The target is a DNA-directed RNA polymerase sigma-70 factor from Micromonosporaceae.

Target sequence: MTRAPDRVARQPAPQGAGVRDGVPRPDDHSFDAFYRAQSDRVYRALLLTLGDPYLAREAADEAMARACARWHTVGGLDNPGGWAYRVGLNWATSWWRKLRRERPLEPDWGVGTVPDPQVTVALDALRELPLPQRAVVVCRVLLDLSTAETAALLGLAEGTVKSRLARALAALRAVLSDQGEA

Starting minibinder: MSRLRRLLYLFFDIADADAARKARARRELLDRAMRRYAPGDPEARALWRRARAGDEDAYSAFLRFIESRN

Predicted complex (target, then binder):
């Protein structure tokens, strides 16, 4: 049972737009506007966290479909993209544990050739971290969430966020230093 | 870490350039929403079919239909 019983209250149109028919071409509060603005970022955050482009695509698609179905609630959140990331991550870790027992992890990132070898080193180093550390790195570094926001999003204590980030950055620094200063 | 952030954002820029990937993602959104939230609904299916064929009005209407049912 994944459907919430939330009845959609009347959602006001965004203020400041032409108010006449209530259907301006750009509806910055619509799910479509959110999807165009955030879907790639959510996918990429899940990809970097999960390390598996097939699983990340499935997780992102599931999260976005759920956001669509619950948009009258999700659209009112401070951070709908973060919500989608958490939903996708939770979905994937449920199914990912089963799938990983049944198939090997893909050896690449599913994006073809990456022209900068330092990017490849960073991505591979990130994949070597435990998933809980990857999630904290993605939230703090790529999604630009504060420690408090990351803790709330991931269901962690702030001290856990800080310690996981410190360990993750130390491990990544060691690998990137071996790559050289260039 | 500024270097890590820069390297990961370069990855984002490379991945973001794939228009074929973006088109597939939109199609997958439509298909998953149809299966999960409107299975067997003929009105939703009619919108879904047109949206998959590139009809932008049907795409928007389908997304609103999914929202309104939940």
């Amino acid at each position: 049972m994944t459907r919430a019983p939330d009845r959609v209250a009347r959602q006001p149109a965004p203020q400041g737009a032409g108010v006449r028919d209530g259907v301006p071409r750009p509806d910055d509060h619509s799910f479509d506007a959110f999807y165009r603005a955030q879907s790639d970022r959510v996918y990429r955050a899940l990809l970097l966290t999960l390390g598996d482009p097939y699983l990340a695509r499935e997780a992102a698609d599931e999260a976005m479909a759920r956001a669509c179905a619950r948009w009258h609630t999700v659209g009112g959140l401070d951070n709908p993209g973060g919500w989608a990331y958490r939903v996708g991550l939770n979905w994937a870790t449920s199914w990912w544990r089963k799938l990983r027992r049944e198939r090997p992890l893909e050896p690449d990132w599913g994006v073809g050739t990456v022209p900068d070898p330092q990017v490849t080193v960073a991505l591979d180093a990130l994949r070597e971290l435990p998933l809980p550390q990857r999630a904290v790195v993605v939230c703090r570094v790529l999604l630009d969430l504060s420690t408090a926001e990351t803790a709330a999003l991931l269901g962690l204590a702030e001290g856990t966020v800080k310690s996981r980030l410190a360990r993750a950055l130390a491990a990544l620094r060691a690998v990137l230093s071996d790559q050289g200063e260039a | 870490m500024s270097r890590l952030r820069r390297l990961l954002y370069l990855f984002f820029d490379i991945a973001d350039a794939d228009a074929a990937r973006k088109a597939r993602a939109r199609r997958e959104l439509l298909d998953r929403a149809m299966r999960r939230y409107a299975p067997g609904d003929p009105e939703a299916r009619a919108l879904w079919r047109r949206a998959r064929a590139g009809d932008e009005d049907a795409y928007s209407a389908f997304l609103r239909f999914i929202e309104s049912r939940n």

All the structures and binding outcomes here are computed predictions, and none has been measured.

## Y59→K

Putting lysine at position 59, in the binder's fourth helix, weakens the modelled interaction. The tyrosine lies against target D32 and hydrogen-bonds to it, whereas the lysine variant cannot be placed on the target with confidence. A positive charge beside an aspartate looks attractive, but apparently it does not make up for the ring. The starting design remains the reference, the best so far and the one the next variant is built on.

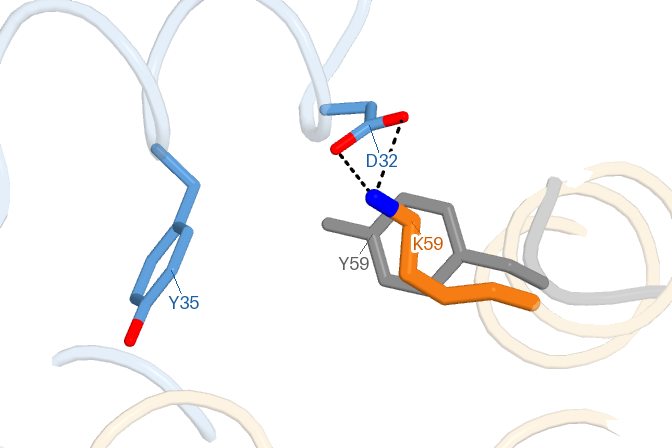
Y59→K near target D32 and Y35, with the old side chain in gray, the new one in orange and target residues in blue. Throughout, dashed lines are the polar contacts of just the one model drawn; the description keeps to bonds found in a majority of the models.

## L8→Q

With L8→Q, in helix 1, the binder is predicted to bind more weakly. The leucine nestles against target L126 and L142, and with glutamine there is no reliable binding geometry. The likely cost is putting an amide among side chains that cannot satisfy its hydrogen bonds. Leucine stays.

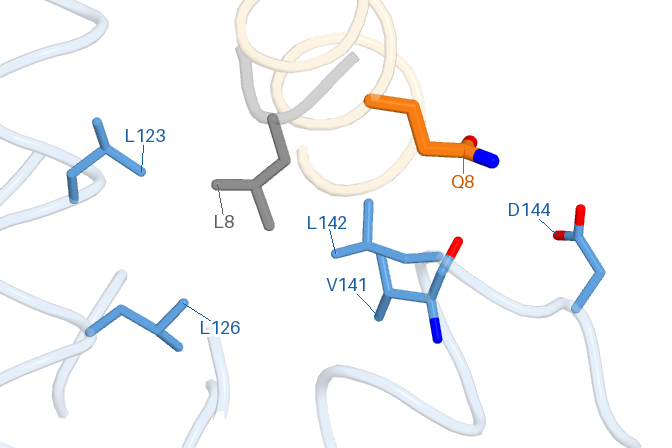
L8→Q, laid onto the reference's pose, among target L123, L126, V141 and L142.

## E67→F

E67→F, near the end of helix 4, makes binding less likely, by the model. The glutamate rests against target W71 and hydrogen-bonds to the backbone of H72. Phenylalanine could in principle stack with a tryptophan, but it cannot make that bond. This may explain the loss, though the variant's placement is too uncertain to tell, and the substitution is dropped.

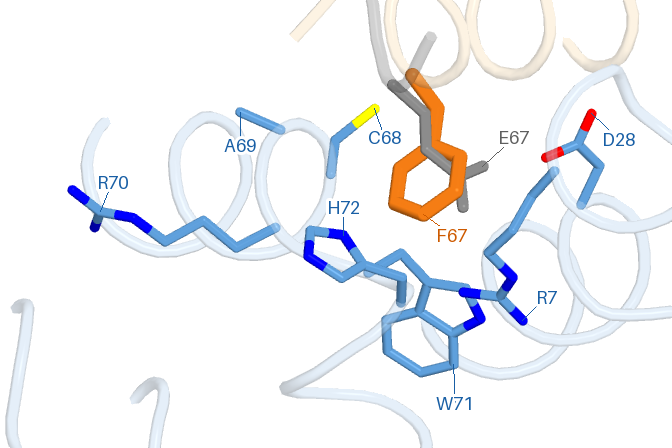
E67→F beside target C68, W71 and H72.

## N70→D

Changing the binder's last residue, N70→D, makes the modelled interaction much weaker. The asparagine sits against target A69, and the aspartate variant finds no dependable pose. So modest a contact does not explain so large a drop, although an extra negative charge at the chain's end may be poorly tolerated. The reference is unchanged.

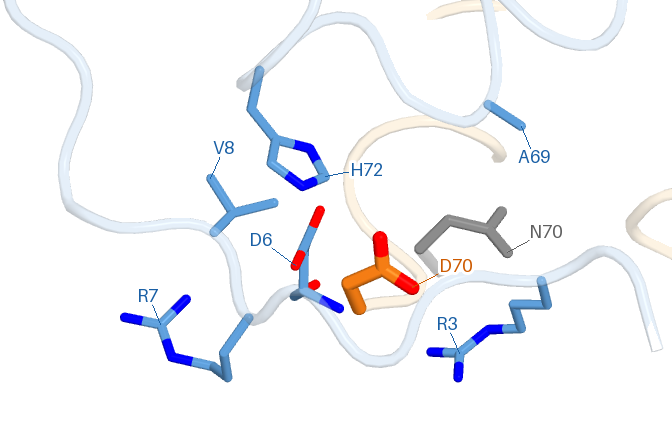
N70→D, superimposed on the reference's pose, with target R7, A69 and H72.

## I14→E

The I14→E variant, altered in the loop after helix 1, is predicted to bind more tightly. Isoleucine leans on target P115, while glutamate gives that up and only grazes target R44. Elsewhere, binder K22 loses its salt bridge to target D40. The contacts do not readily account for the gain, but an acid may suit a loop near an arginine better than a hydrophobic group does. This variant becomes the reference.

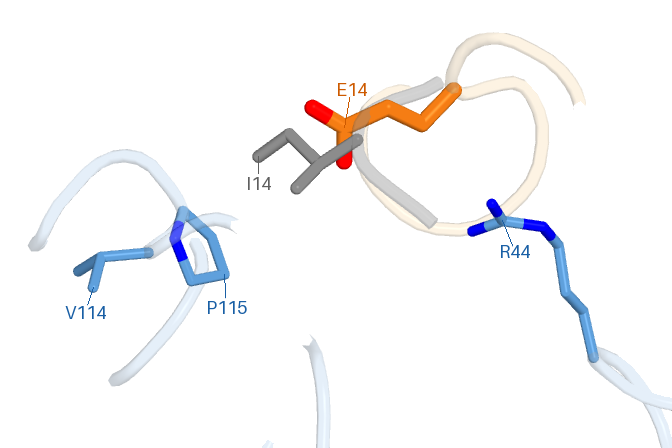
I14→E with target R44, V114 and P115.

## F12→E

F12→E, at the end of helix 1, leaves predicted binding about where it was. In the reference, the ring reaches target R41, R44, A45, L48, L142 and L143. Glutamate keeps only the arginines, while binder A15, K22 and E28 pick up contacts with target R44, D40 and D61, respectively. Those additions, and an acid's fit with basic neighbours, may offset the lost hydrophobic contact. F12 is retained.

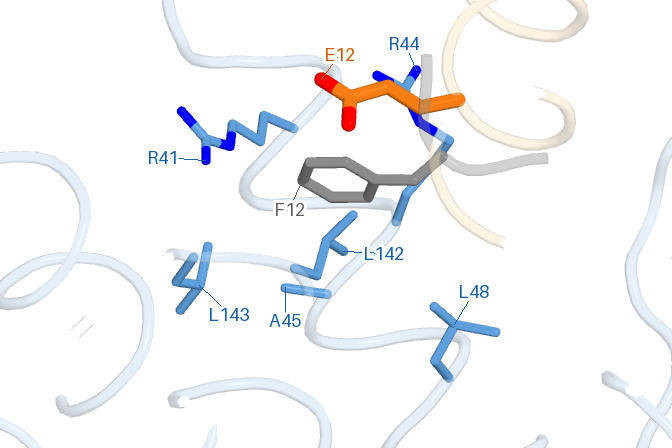
F12→E amid target R41, R44, L48 and L142.

## L7→E

The modelled interaction is also essentially unchanged by L7→E in helix 1. Leucine lies along target Q118, V119 and A122, whereas glutamate just brushes A122. Binder E28 also gains contact with target D61. The leucine's packing seems to matter less than that of its neighbour L8, but with nothing gained the reference stands.

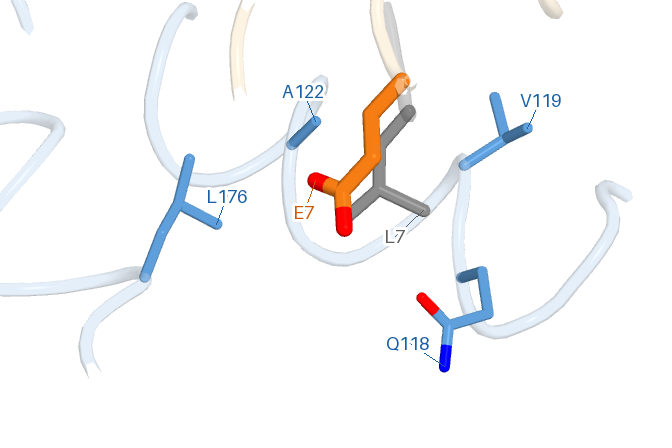
L7→E alongside target Q118, V119 and A122.

## F11→L

Trimming the ring at position 11 of helix 1, F11→L, gives a binder predicted to bind more weakly. Phenylalanine fits among target L47, L48, V111 and L123. Leucine holds on to L48 and L123 and finds V119, but loses L47 and V111, and a new hydrogen bond from binder Y37 to target R70 does not compensate. This hydrophobic patch appears to need the breadth of a ring, and F11 stays.

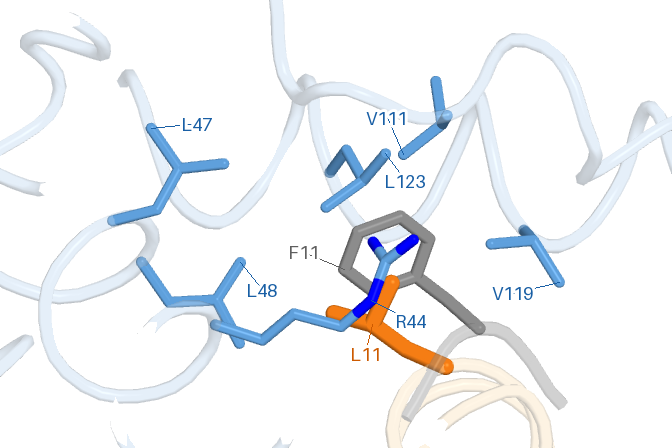
F11→L among target L47, L48, V111, V119 and L123.

## E67→R

With arginine at position 67, the design is far less likely to bind, by the model. Where glutamate meets target W71 and the backbone of H72, the arginine variant has no trustworthy placement to inspect. Both an aromatic and a basic replacement fare poorly, the charge reversal more so, which suggests that the carboxylate itself is useful here. E67 is kept.

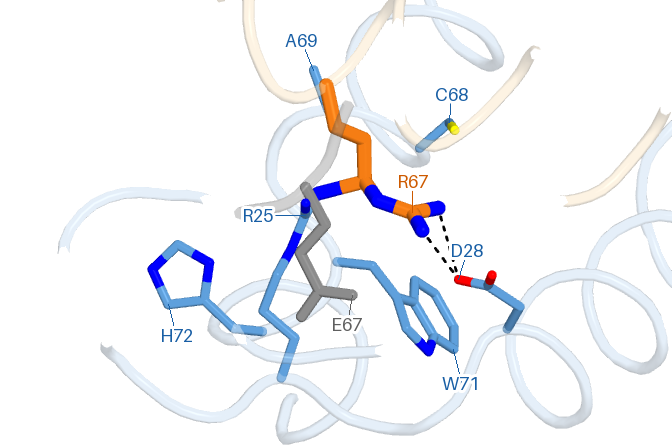
E67→R with target R25, D28, W71 and H72.

## E28→S

E28→S, in helix 2, strengthens the modelled interaction. The glutamate sits close to target D61, acid against acid. Serine instead tucks against that aspartate and hydrogen-bonds to it, so the gain plausibly comes from trading a repulsion for a short hydroxyl donor. The reference now carries E14 and S28.

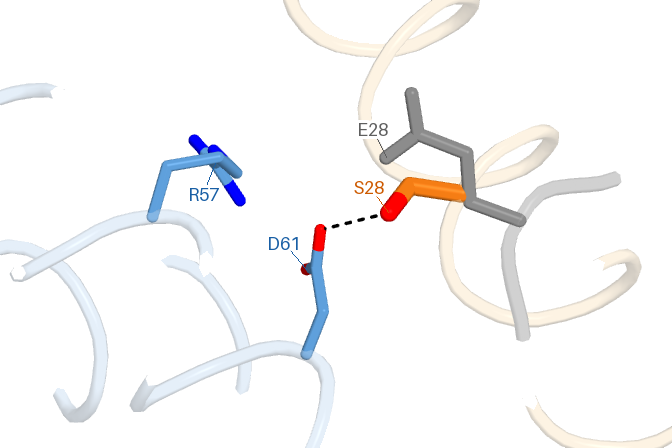
E28→S next to target R57 and D61.

## M1→D

At the binder's N-terminus, M1→D makes no appreciable difference to predicted binding. Methionine lies across target L169, L172 and R173, while aspartate makes only glancing contact with R173. Binder L7 gains target L176, but binder F11 and Y37 lose their packing with target R44 and A65, respectively. The terminal side chain seems to contribute little, and the substitution is not carried forward.

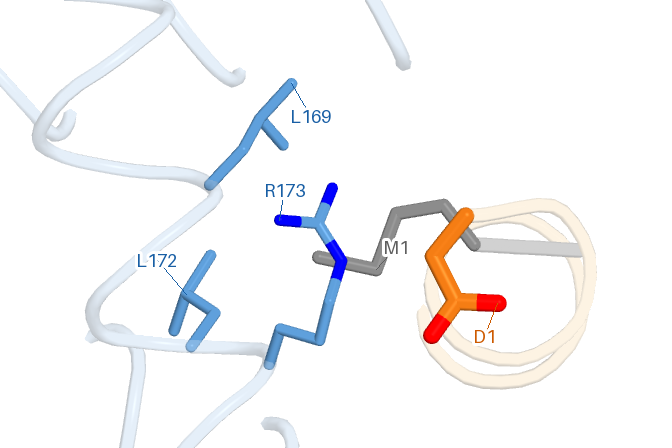
M1→D near target L169, L172 and R173.

## L10→R + Y59→W

The pair L10→R + Y59→W, in helices 1 and 4, is predicted to bind much more tightly. Binder L10 hardly reaches target V119, whereas arginine lies against that valine and forms a salt bridge with target D116, using both its long stem and its charged tip. At position 59, tryptophan preserves the hydrogen bond to target D32 and shifts its packing from D32 to target Y35.

Nearby, binder R26 settles against Y35 too, and binder S60 gains a hydrogen bond to D32. Binder F11 and Y37 lose packing with target R44 and A65, respectively. Both substitutions make chemical sense, but they arrive together, so neither can be given the credit alone. Both enter the reference.

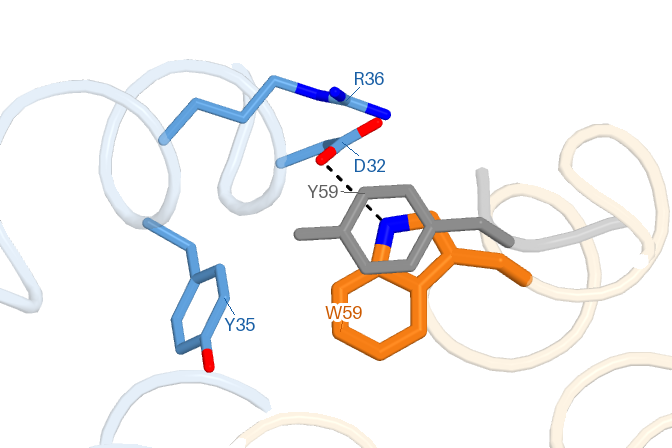
Y59→W with target D32, Y35 and R36.

## A25→L + S60→N

The modelled interaction gets weaker with A25→L + S60→N, in helices 2 and 4. The alanine lightly touches target Y35, R57 and D61, while leucine presses against R57 alone. Asparagine stays in contact with target D32 but lacks the serine's hydrogen bond. Contacts also shuffle along helix 2, and binder E14 loses a backbone hydrogen bond with target R44. Extra bulk at 25 or the missing bond at 60 could be responsible, and neither substitution is kept.

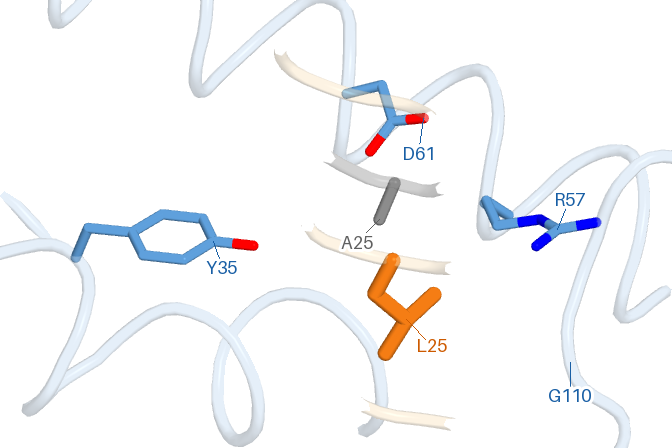
A25→L among target Y35, R57 and D61.

## R26→Y

R26→Y, in helix 2, lowers the modelled likelihood of binding. Both side chains rest on target Y35, and tyrosine even removes a close approach of like charges with target R36, so the local contacts do not explain the result. The cost may lie elsewhere: despite some new packing, binder L29 loses target F31, binder S28 loses packing with target D61, and binder Y37 loses its hydrogen bond to target R70. Arginine stays.

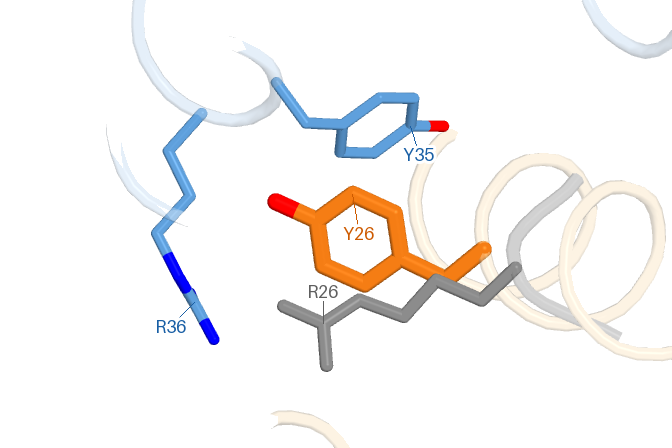
R26→Y beside target Y35 and R36.

## W59→L

The W59→L variant is predicted to bind far more weakly. Leucine offers neither the hydrogen bond to target D32 nor the contact with Y35, and merely skims target R36. Binder R26 and L29 also come away from target Y35 and F31, respectively, as though the tryptophan supports the surrounding cluster.

Together with the lysine variant, this argues for an aromatic ring that can donate a hydrogen bond. It does not tell us how much tryptophan improves on tyrosine. W59 remains in the reference.

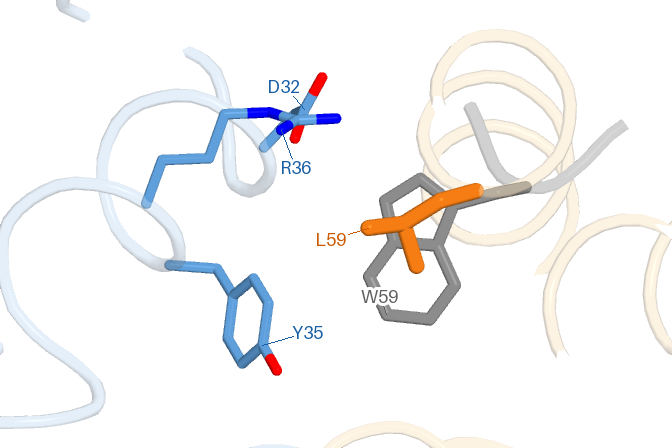
W59→L near target D32, Y35 and R36.

## R36→V

Predicted binding holds steady with R36→V in the binder's second helix. The arginine forms a salt bridge with target E62 but also sits near target R66, and valine makes no consistent contact. Attraction and repulsion may roughly cancel, or new packing by binder L7, F12 and Y37 may cover the losses. The reference keeps its arginine.

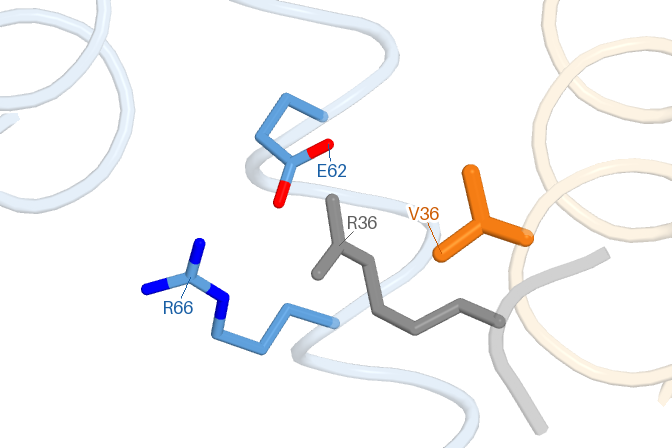
Binder R36→V with target E62 and R66.

## R32→E

Reversing a charge in helix 2, R32→E, leaves the modelled interaction about as strong as before. Arginine forms salt bridges with target E58 and E62 and touches D61. Glutamate lies against D61 and A65, with its charge close to E62, and binder D13 also loses a salt bridge to target R41. One would expect a penalty, and the contacts do not clearly explain its absence, though binder F12 and Y37 gain some packing. The substitution is set aside.

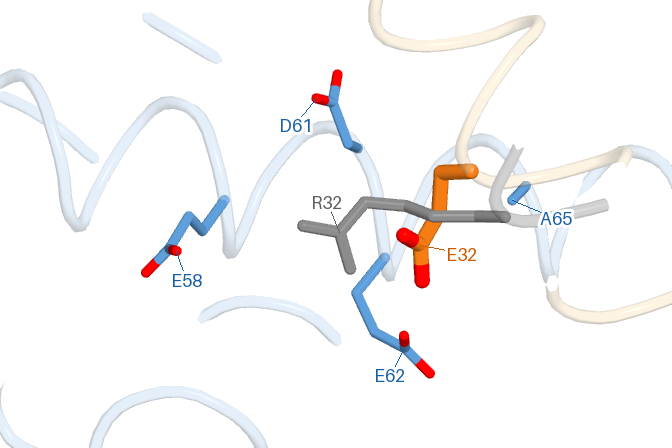
R32→E facing target E58, D61, E62 and A65.

## L29→F

With L29→F, in helix 2, the binder is predicted to bind more tightly. Phenylalanine meets the same target residues as leucine, namely F31, Y35, M64 and A65. Elsewhere, binder Y37 regains target A65, while binder E14 loses its backbone hydrogen bond with target R44 and binder S28 loses packing with target D61. Since the partners at 29 do not change, the likely explanation is that the ring fills this partly aromatic pocket more completely. The substitution is kept.

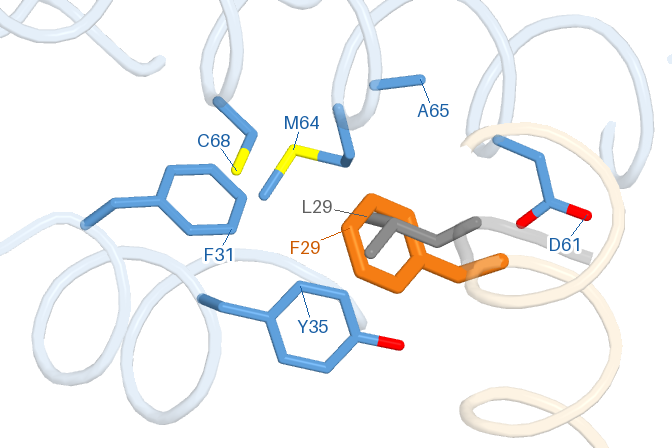
L29→F among target F31, Y35, M64 and A65.

## The final design

The best design of the series carries L10→R + I14→E + E28→S + L29→F + Y59→W. It is predicted to bind much more tightly than the start, and its interface is modelled with confidence.

Final sequence: MSRLRRLLYRFFDEADADAARKARARRSFLDRAMRRYAPGDPEARALWRRARAGDEDAWSAFLRFIESRN

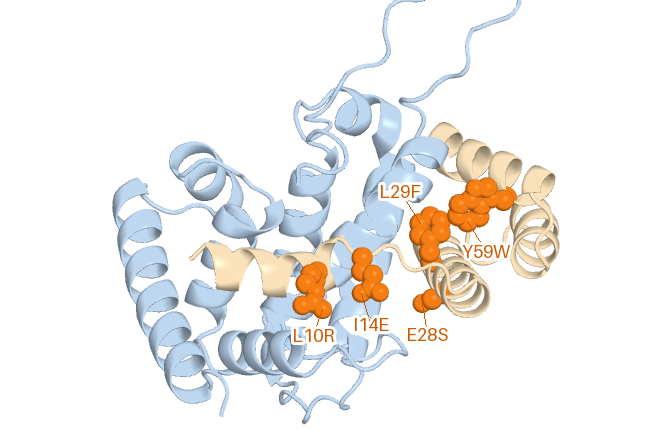
The whole final complex, with the target in pale blue, the binder in pale orange and the side chains that differ from the start as orange spheres.

## What this target wants

The predictions favor a binder that covers two hydrophobic regions. On helix 1, that means a nonpolar side chain at position 8 against target L142, and a broad ring at 11 among target L47, L48, V111 and L123. Around target F31 and Y35, they favor phenylalanine at binder position 29, arginine over tyrosine at 26, and an aromatic hydrogen-bond donor at 59 that reaches target D32.

Among the binder's polar positions, they favor a small donor at 28 for target D61, glutamate over isoleucine at 14, and glutamate at 67 beside target W71. Arginine at 10, paired with target D116, is supported only in combination with W59. Likewise, the small residues at 25 and 60 are preferred only as a pair.

The choices to avoid, by the model, are a polar group at 8, a smaller side chain at 11, an acid at 28 or 70, a non-aromatic residue at 59, and an aromatic or basic one at 67. Binder positions 1, 7, 12, 32 and 36 each tolerate the one substitution tried, so even extensive packing or a salt bridge in a modelled structure need not mean that predicted binding depends on it.